The binder covers a largely helical surface of a LuxR family transcriptional regulator from the Terrabacteria group. Leucines, a tyrosine and small glycines form a mostly nonpolar patch there, bordered by a glutamate and several loops.

Target sequence: MSEQGTTVVLVDDHPLYREGLAGLLATAPDIDVVGQGGTGREAIDLASRLHPDVVVLDFTMPDLDGVAACREIVAAAPGTAVLMLTMSDDDDLVFRAMQAGARGYLVKTAAPTSVISAIRTVAEGGAVLSPALATRLASWFATLQREHGPLAHLTARERDVLGLMVKGRDNAGIAAYLDVSPKTVRNVASSVFAKLGVADRSGAIAAARDAGLT

Starting minibinder, 91 residues: SRKELKKLSLDKSYELAQKFKNQGNKAKEEIATHMGYIAGAVISKGGTLKEVEKALEDFVKEDKKYSLKDKLDVLKEMKKVQKKVFEEVLN

Every structure and every effect on binding described here is a computational prediction, not a measurement. Each candidate is made from the reference, the best design so far, and compared with it. Mutations are always in the binder.

## Ala41 to Arg

Does Ala41 to Arg loosen the binder's hold? Yes, the predicted hold is reduced. Ala41, on the binder's second helix, rests against target Glu19. Arginine could in principle pair with that acid, but no reliable complex emerges, perhaps because this spot suits a small side chain.

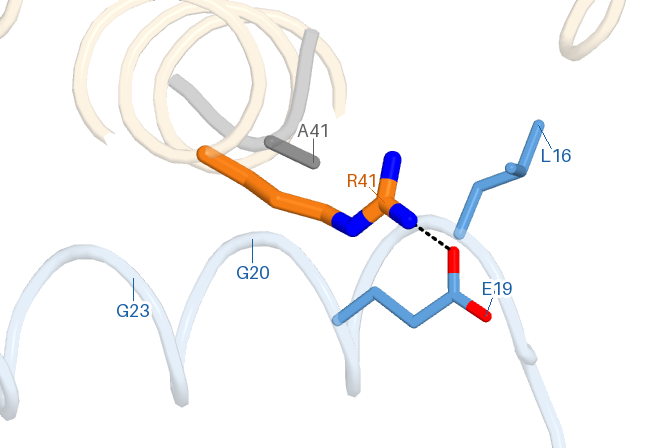
Ala41 to Arg beside target Leu16, Glu19 and Gly20, with the old side chain gray, the new one orange and target residues blue. Each close-up shows one of several predicted models, with close polar atoms joined by dashes; only those that persist from model to model count as bonds in the text.

## Tyr37 to Met

Does the binder bind better with Tyr37 to Met? No, it is predicted to bind worse. From the second helix, Tyr37 lies across target Tyr17, Gly20, Leu21 and Leu24. With methionine the binder's placement is uncertain, suggesting that a flexible chain cannot replace the broad ring.

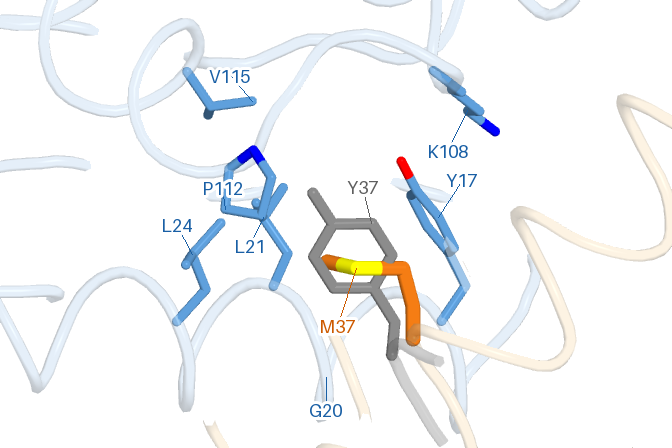
Tyr37 to Met among target Tyr17, Gly20, Leu21 and Leu24.

## Gln18 to Met, Glu30 to Arg

Would Gln18 to Met with Glu30 to Arg give a better binder? No, a worse one is expected. In the reference, Gln18 grazes target Thr109 and Glu30 leans on target Met87. The candidate has no dependable bound structure, and neither mutation can be singled out.

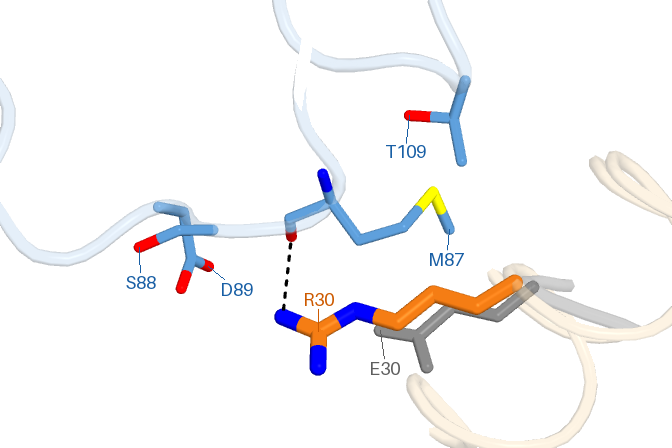
Glu30 to Arg near target Met87, Asp89 and Thr109.

## Tyr37 to Phe, Phe59 to Met

Is binding preserved with Tyr37 to Phe and Phe59 to Met? No, computed binding is reduced. Position 37 keeps its ring but loses its hydroxyl, while the third helix loses a ring that only brushes target His14. The complex is left uncertain, and either loss could be responsible.

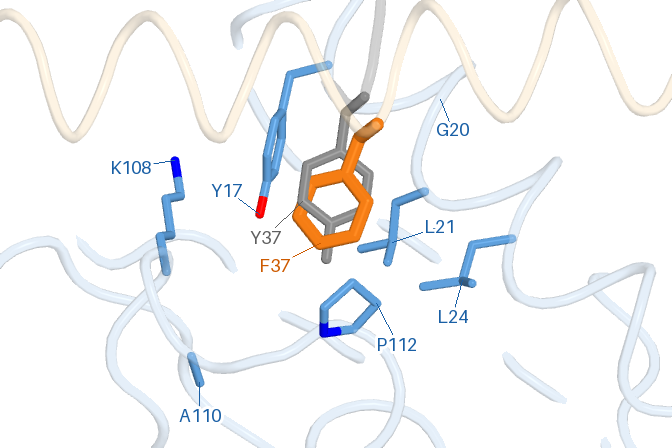
Tyr37 to Phe with target Tyr17, Gly20, Leu21 and Leu24.

## Leu10 to Val

Is Leu10 to Val positive, negative or neutral for predicted affinity? Negative, most likely. Leu10 reaches from the first helix to target Leu24. Valine is shorter and less suited to helices, and either could explain why the candidate finds no convincing fit.

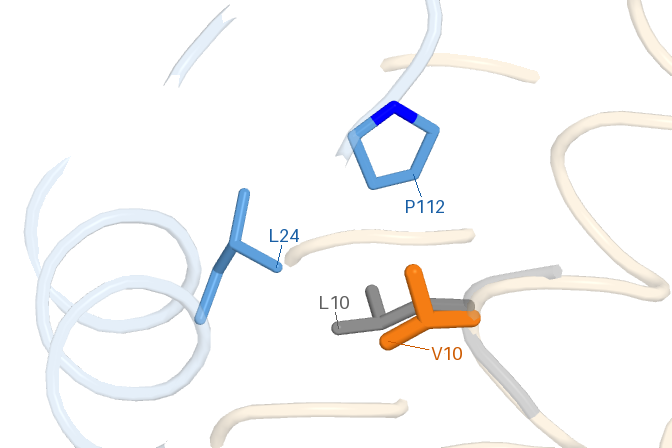
Leu10 to Val beside target Leu24 and Pro112.

## Glu29 to His

Does Glu29 to His weaken the grip on the target? Yes, the modelled grip is weaker. Glu29, on the second helix, touches target Thr109 and hydrogen bonds to it. Histidine may not reproduce that geometry, though its own contacts cannot be read reliably.

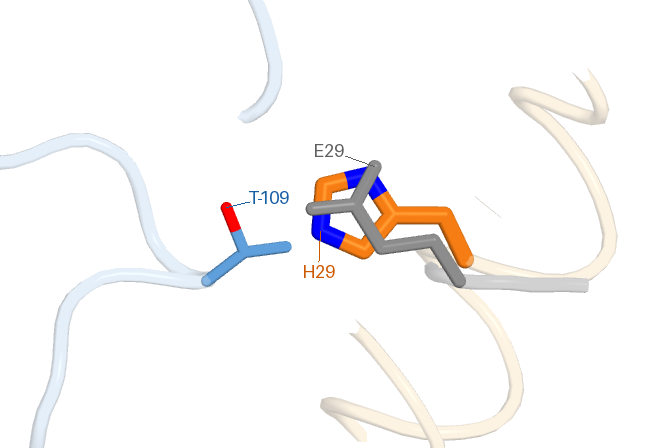
Glu29 to His next to target Thr109.

## Glu30 to Asp

Is binding better with Glu30 to Asp? No, it is predicted to be worse. Aspartate keeps the charge but is one carbon shorter, and no clear binding mode results. Glutamate's length may matter for reaching target Met87, or its greater preference for helices may help.

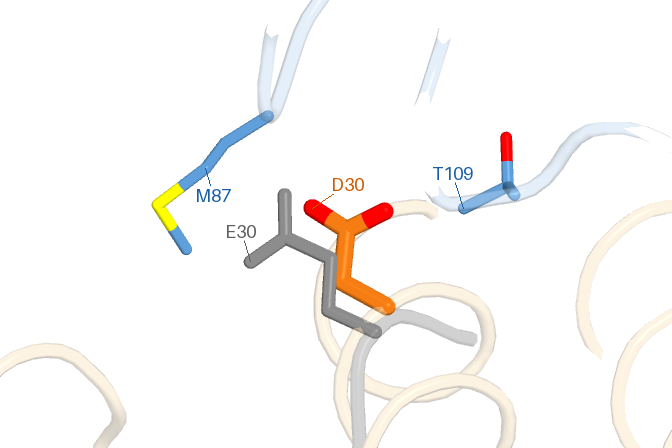
Glu30 to Asp near target Met87 and Thr109.

## Glu29 to Leu, Ala41 to Asn

Would Glu29 to Leu plus Ala41 to Asn improve on the reference? No, the prediction is a worse binder. Leucine cannot make the side-chain hydrogen bond to target Thr109, and asparagine adds bulk beside target Glu19. There is no trustworthy structure to show which matters.

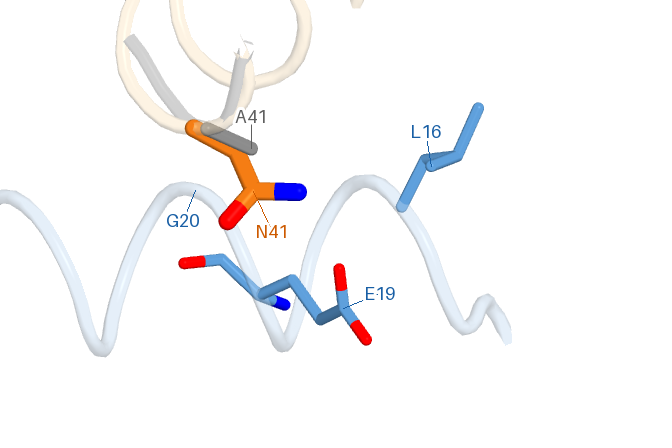
Ala41 to Asn, overlaid on the reference's pose, with target Leu16, Glu19 and Gly20.

## Lys45 to Tyr

Does binding hold up with Lys45 to Tyr? No, predicted binding falls. Lys45, on the second helix, forms a salt bridge with target Glu19. Uncharged tyrosine cannot, which plausibly explains why the docking becomes uncertain.

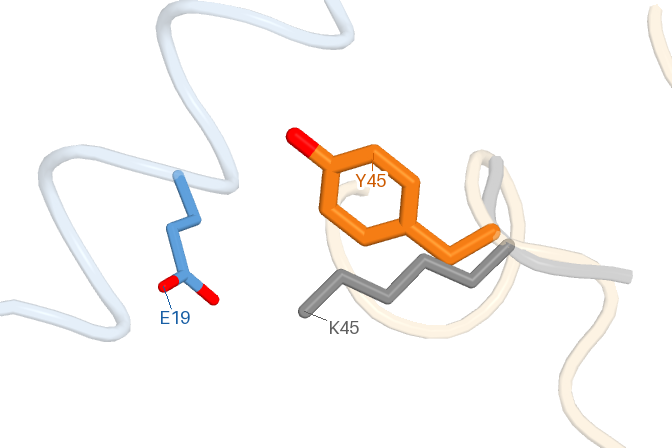
Lys45 to Tyr beside target Glu19.

## Lys45 to Arg

How does Lys45 to Arg rate for predicted affinity? Positive, most likely. Arginine keeps the salt bridge and also lies against target Glu19, so its broad charged group may fit the acid more closely. This candidate becomes the reference.

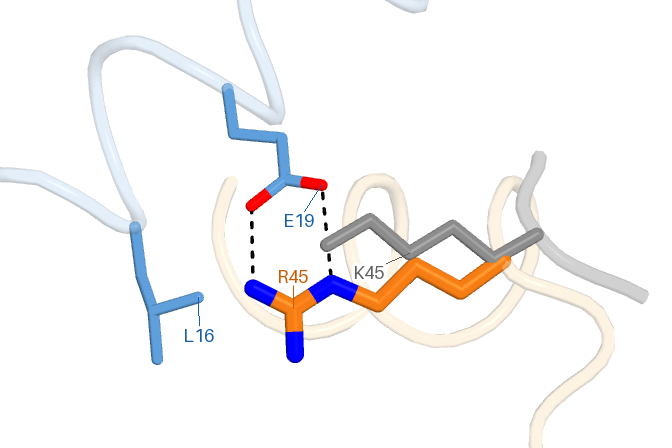
Lys45 to Arg with target Leu16 and Glu19.

## Tyr37 to Met alongside Arg45

With Arg45 in place, does Tyr37 to Met reduce the hold? Yes, the predicted hold is greatly reduced. The ring that covers target Tyr17, Gly20, Leu21 and Leu24 is gone, and the binder again lacks a credible placement. Arg45 apparently cannot compensate.

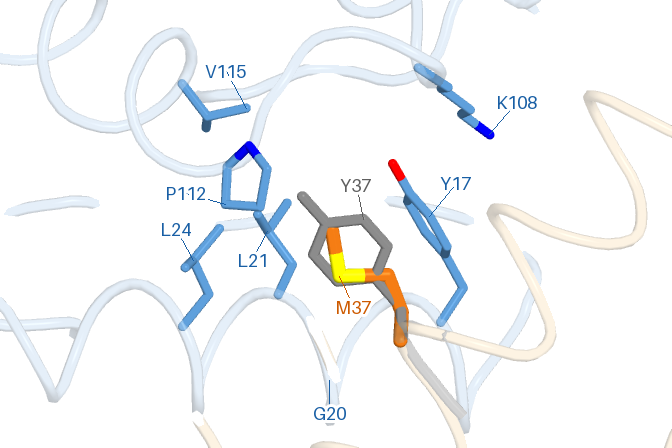
Tyr37 to Met facing target Tyr17, Gly20, Leu21 and Leu24.

## Glu29 to His, Ala41 to Tyr

Does the binder do better with Glu29 to His and Ala41 to Tyr? No, its computed binding is far worse. The original residues touch target Thr109 and Glu19 respectively, while the new ones yield no reliable complex. A ring at 41 may crowd the interface, but histidine at 29 has already fared poorly alone.

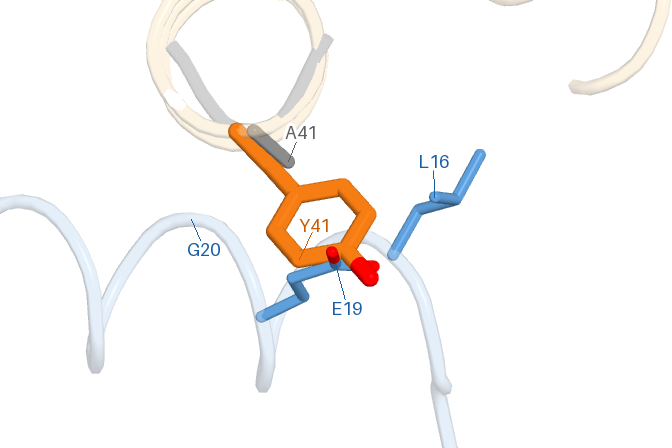
Ala41 to Tyr, overlaid on the reference's pose, with target Leu16, Glu19 and Gly20.

## His34 to Tyr

Would choosing His34 to Tyr give a better binder? Yes, a far better one is predicted. His34, on the second helix, contacts target Met87. Tyrosine keeps that contact and adds target His14, Tyr17 and Lys108, so the larger ring seems to fill space between the target's helix and loops. Tyr34 joins Arg45 in the reference.

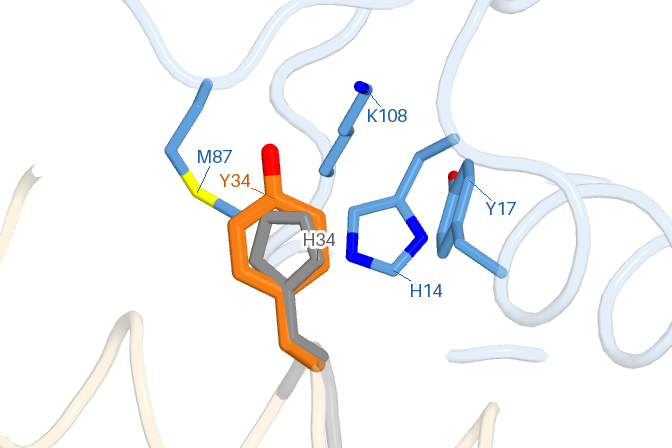
His34 to Tyr among target His14, Tyr17, Met87 and Lys108.

## Lys6 to Leu, Lys7 to Leu

Is binding preserved with Lys6 to Leu and Lys7 to Leu? It is predicted to be preserved and improved. On the first helix, position 6 trades a hydrogen bond to the backbone of target Gly23 for packing against it. Position 7, previously without a steady partner, meets target Thr27.

Binder Lys3 also settles against target Thr27 and hydrogen bonds to its backbone, while binder Leu10 loses a contact it has in the reference with target Pro112. A more nonpolar face may seat this helix better, though the credit belongs to the pair. Both leucines are carried forward.

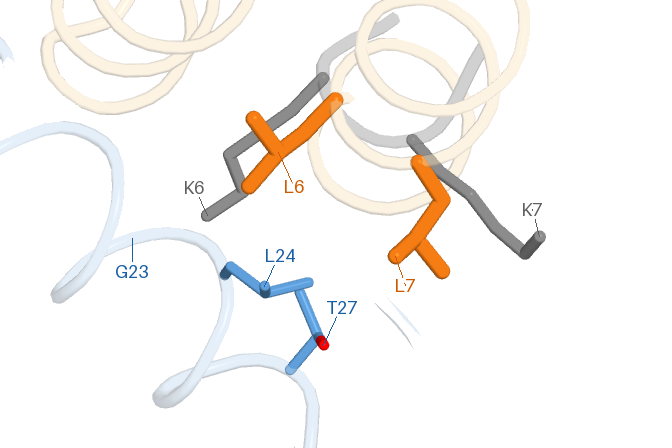
Lys6 to Leu and Lys7 to Leu beside target Gly23, Leu24 and Thr27.

## Glu30 to Phe, Ala41 to Lys

Are Glu30 to Phe and Ala41 to Lys together positive, negative or neutral for predicted affinity? Most likely negative. Phe30 keeps target Met87 and adds Thr109, while Lys41 adds target Leu16 and a salt bridge with Glu19. Binder Leu10 regains target Pro112, but binder Ile38 loses target His14. These changes, mostly gains, do not explain the decline.

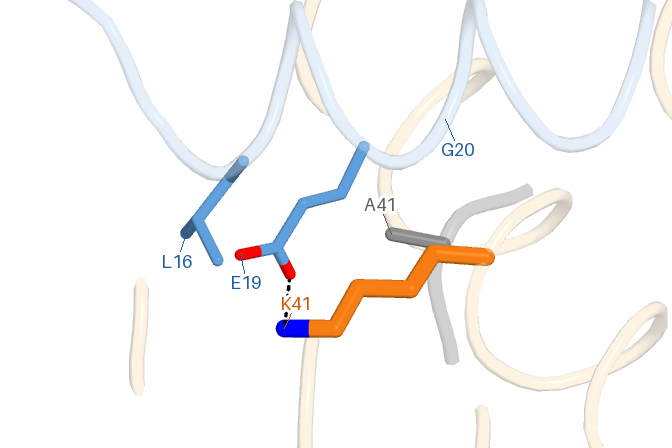
Ala41 to Lys with target Leu16, Glu19 and Gly20.

## Tyr37 to Glu

Does Tyr37 to Glu lessen the hold? Yes, the modelled hold is much weaker. Glutamate retains target Tyr17 but gives up Gly20, Leu21 and Leu24, and binder Ile38 parts from target His14. A charged, smaller side chain probably covers this nonpolar patch poorly.

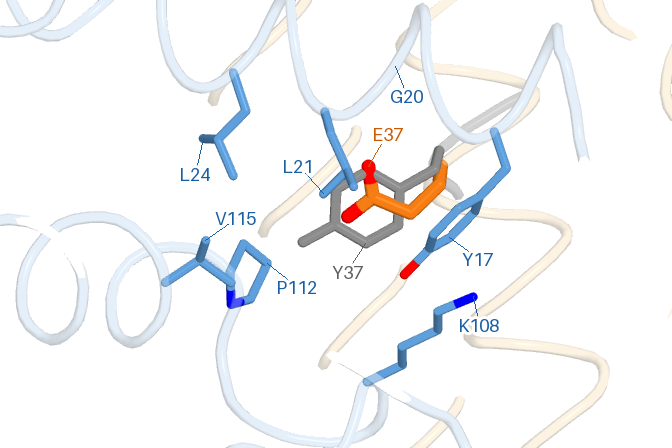
Tyr37 to Glu among target Tyr17, Gly20, Leu21 and Leu24.

## Glu29 to Lys, Arg45 to Val

Is the target bound better with Glu29 to Lys and Arg45 to Val? No, binding is expected to be worse. Lys29 still touches target Thr109, but Val45 has no lasting contact. The lost salt bridge to target Glu19 is a likely cause, though the charge reversal at 29 may contribute.

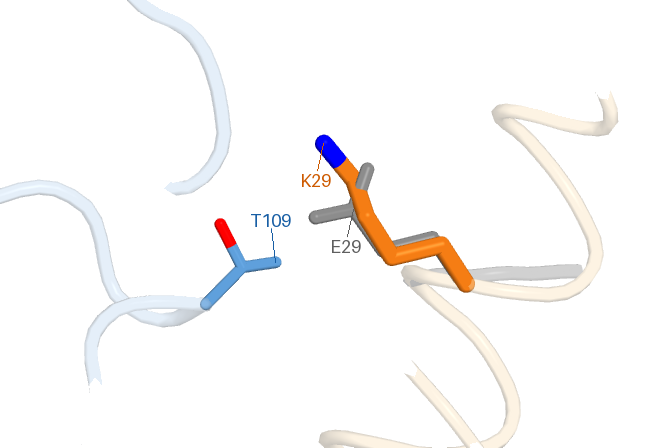
Glu29 to Lys next to target Thr109.

## Leu7 to Thr

Would Leu7 to Thr make a better binder than the reference? No, a roughly equivalent one is predicted. Leucine rests on target Thr27 whereas threonine only skims it, suggesting that this contact contributes little. The reference keeps Leu7.

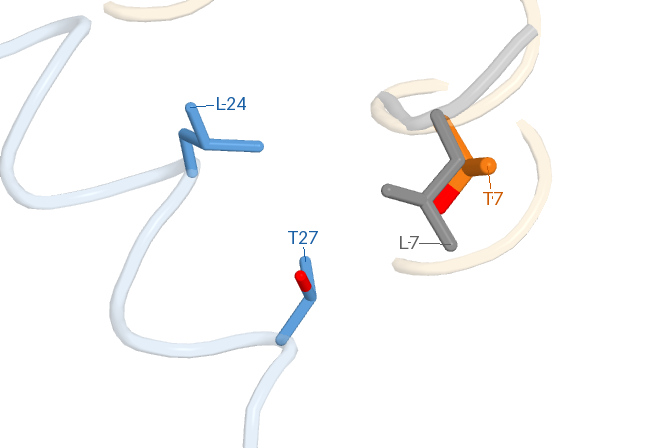
Leu7 to Thr near target Leu24 and Thr27.

## What this target wants

The best design overall combines Lys6 to Leu, Lys7 to Leu, His34 to Tyr and Lys45 to Arg. It is predicted to bind far better than the start, with a confidently modelled interface.

Its sequence: SRKELLLLSLDKSYELAQKFKNQGNKAKEEIATYMGYIAGAVISRGGTLKEVEKALEDFVKEDKKYSLKDKLDVLKEMKKVQKKVFEEVLN

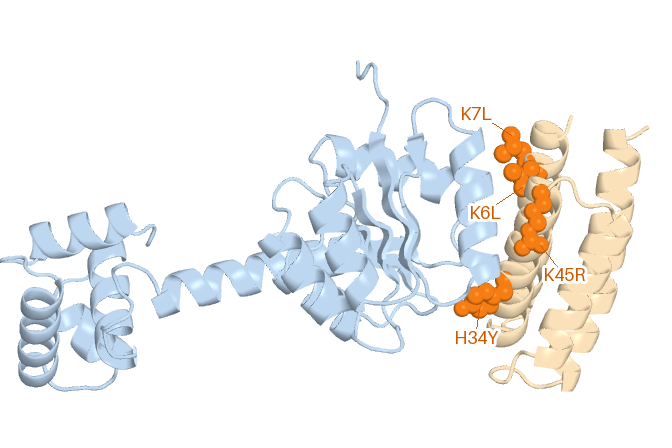
The whole final complex, with the target pale blue, the binder pale orange and side chains that differ from the start as orange spheres.

The predictions favor two tyrosines on the binder's second helix: Tyr37 over target Tyr17, Gly20, Leu21 and Leu24, and Tyr34 against target His14, Tyr17 and Met87. Facing target Glu19, they favor a small alanine at 41 and a positive charge at 45, with arginine ahead of lysine. No candidate that replaces binder Glu29 or Glu30, beside target Thr109 and Met87, comes out ahead.

On the first helix, they favor Leu10 against target Leu24 and the leucine pair at 6 and 7 near target Gly23 and Thr27, although 7 also accepts threonine. Binder Tyr14, Thr33 and Ile38 make further contacts, but their alternatives are untested.

The predictions argue against removing the ring at 37, shortening the side chain at 10 or 30, enlarging 41 or dropping the charge at 45. They also caution against assuming that extra contacts make a better design.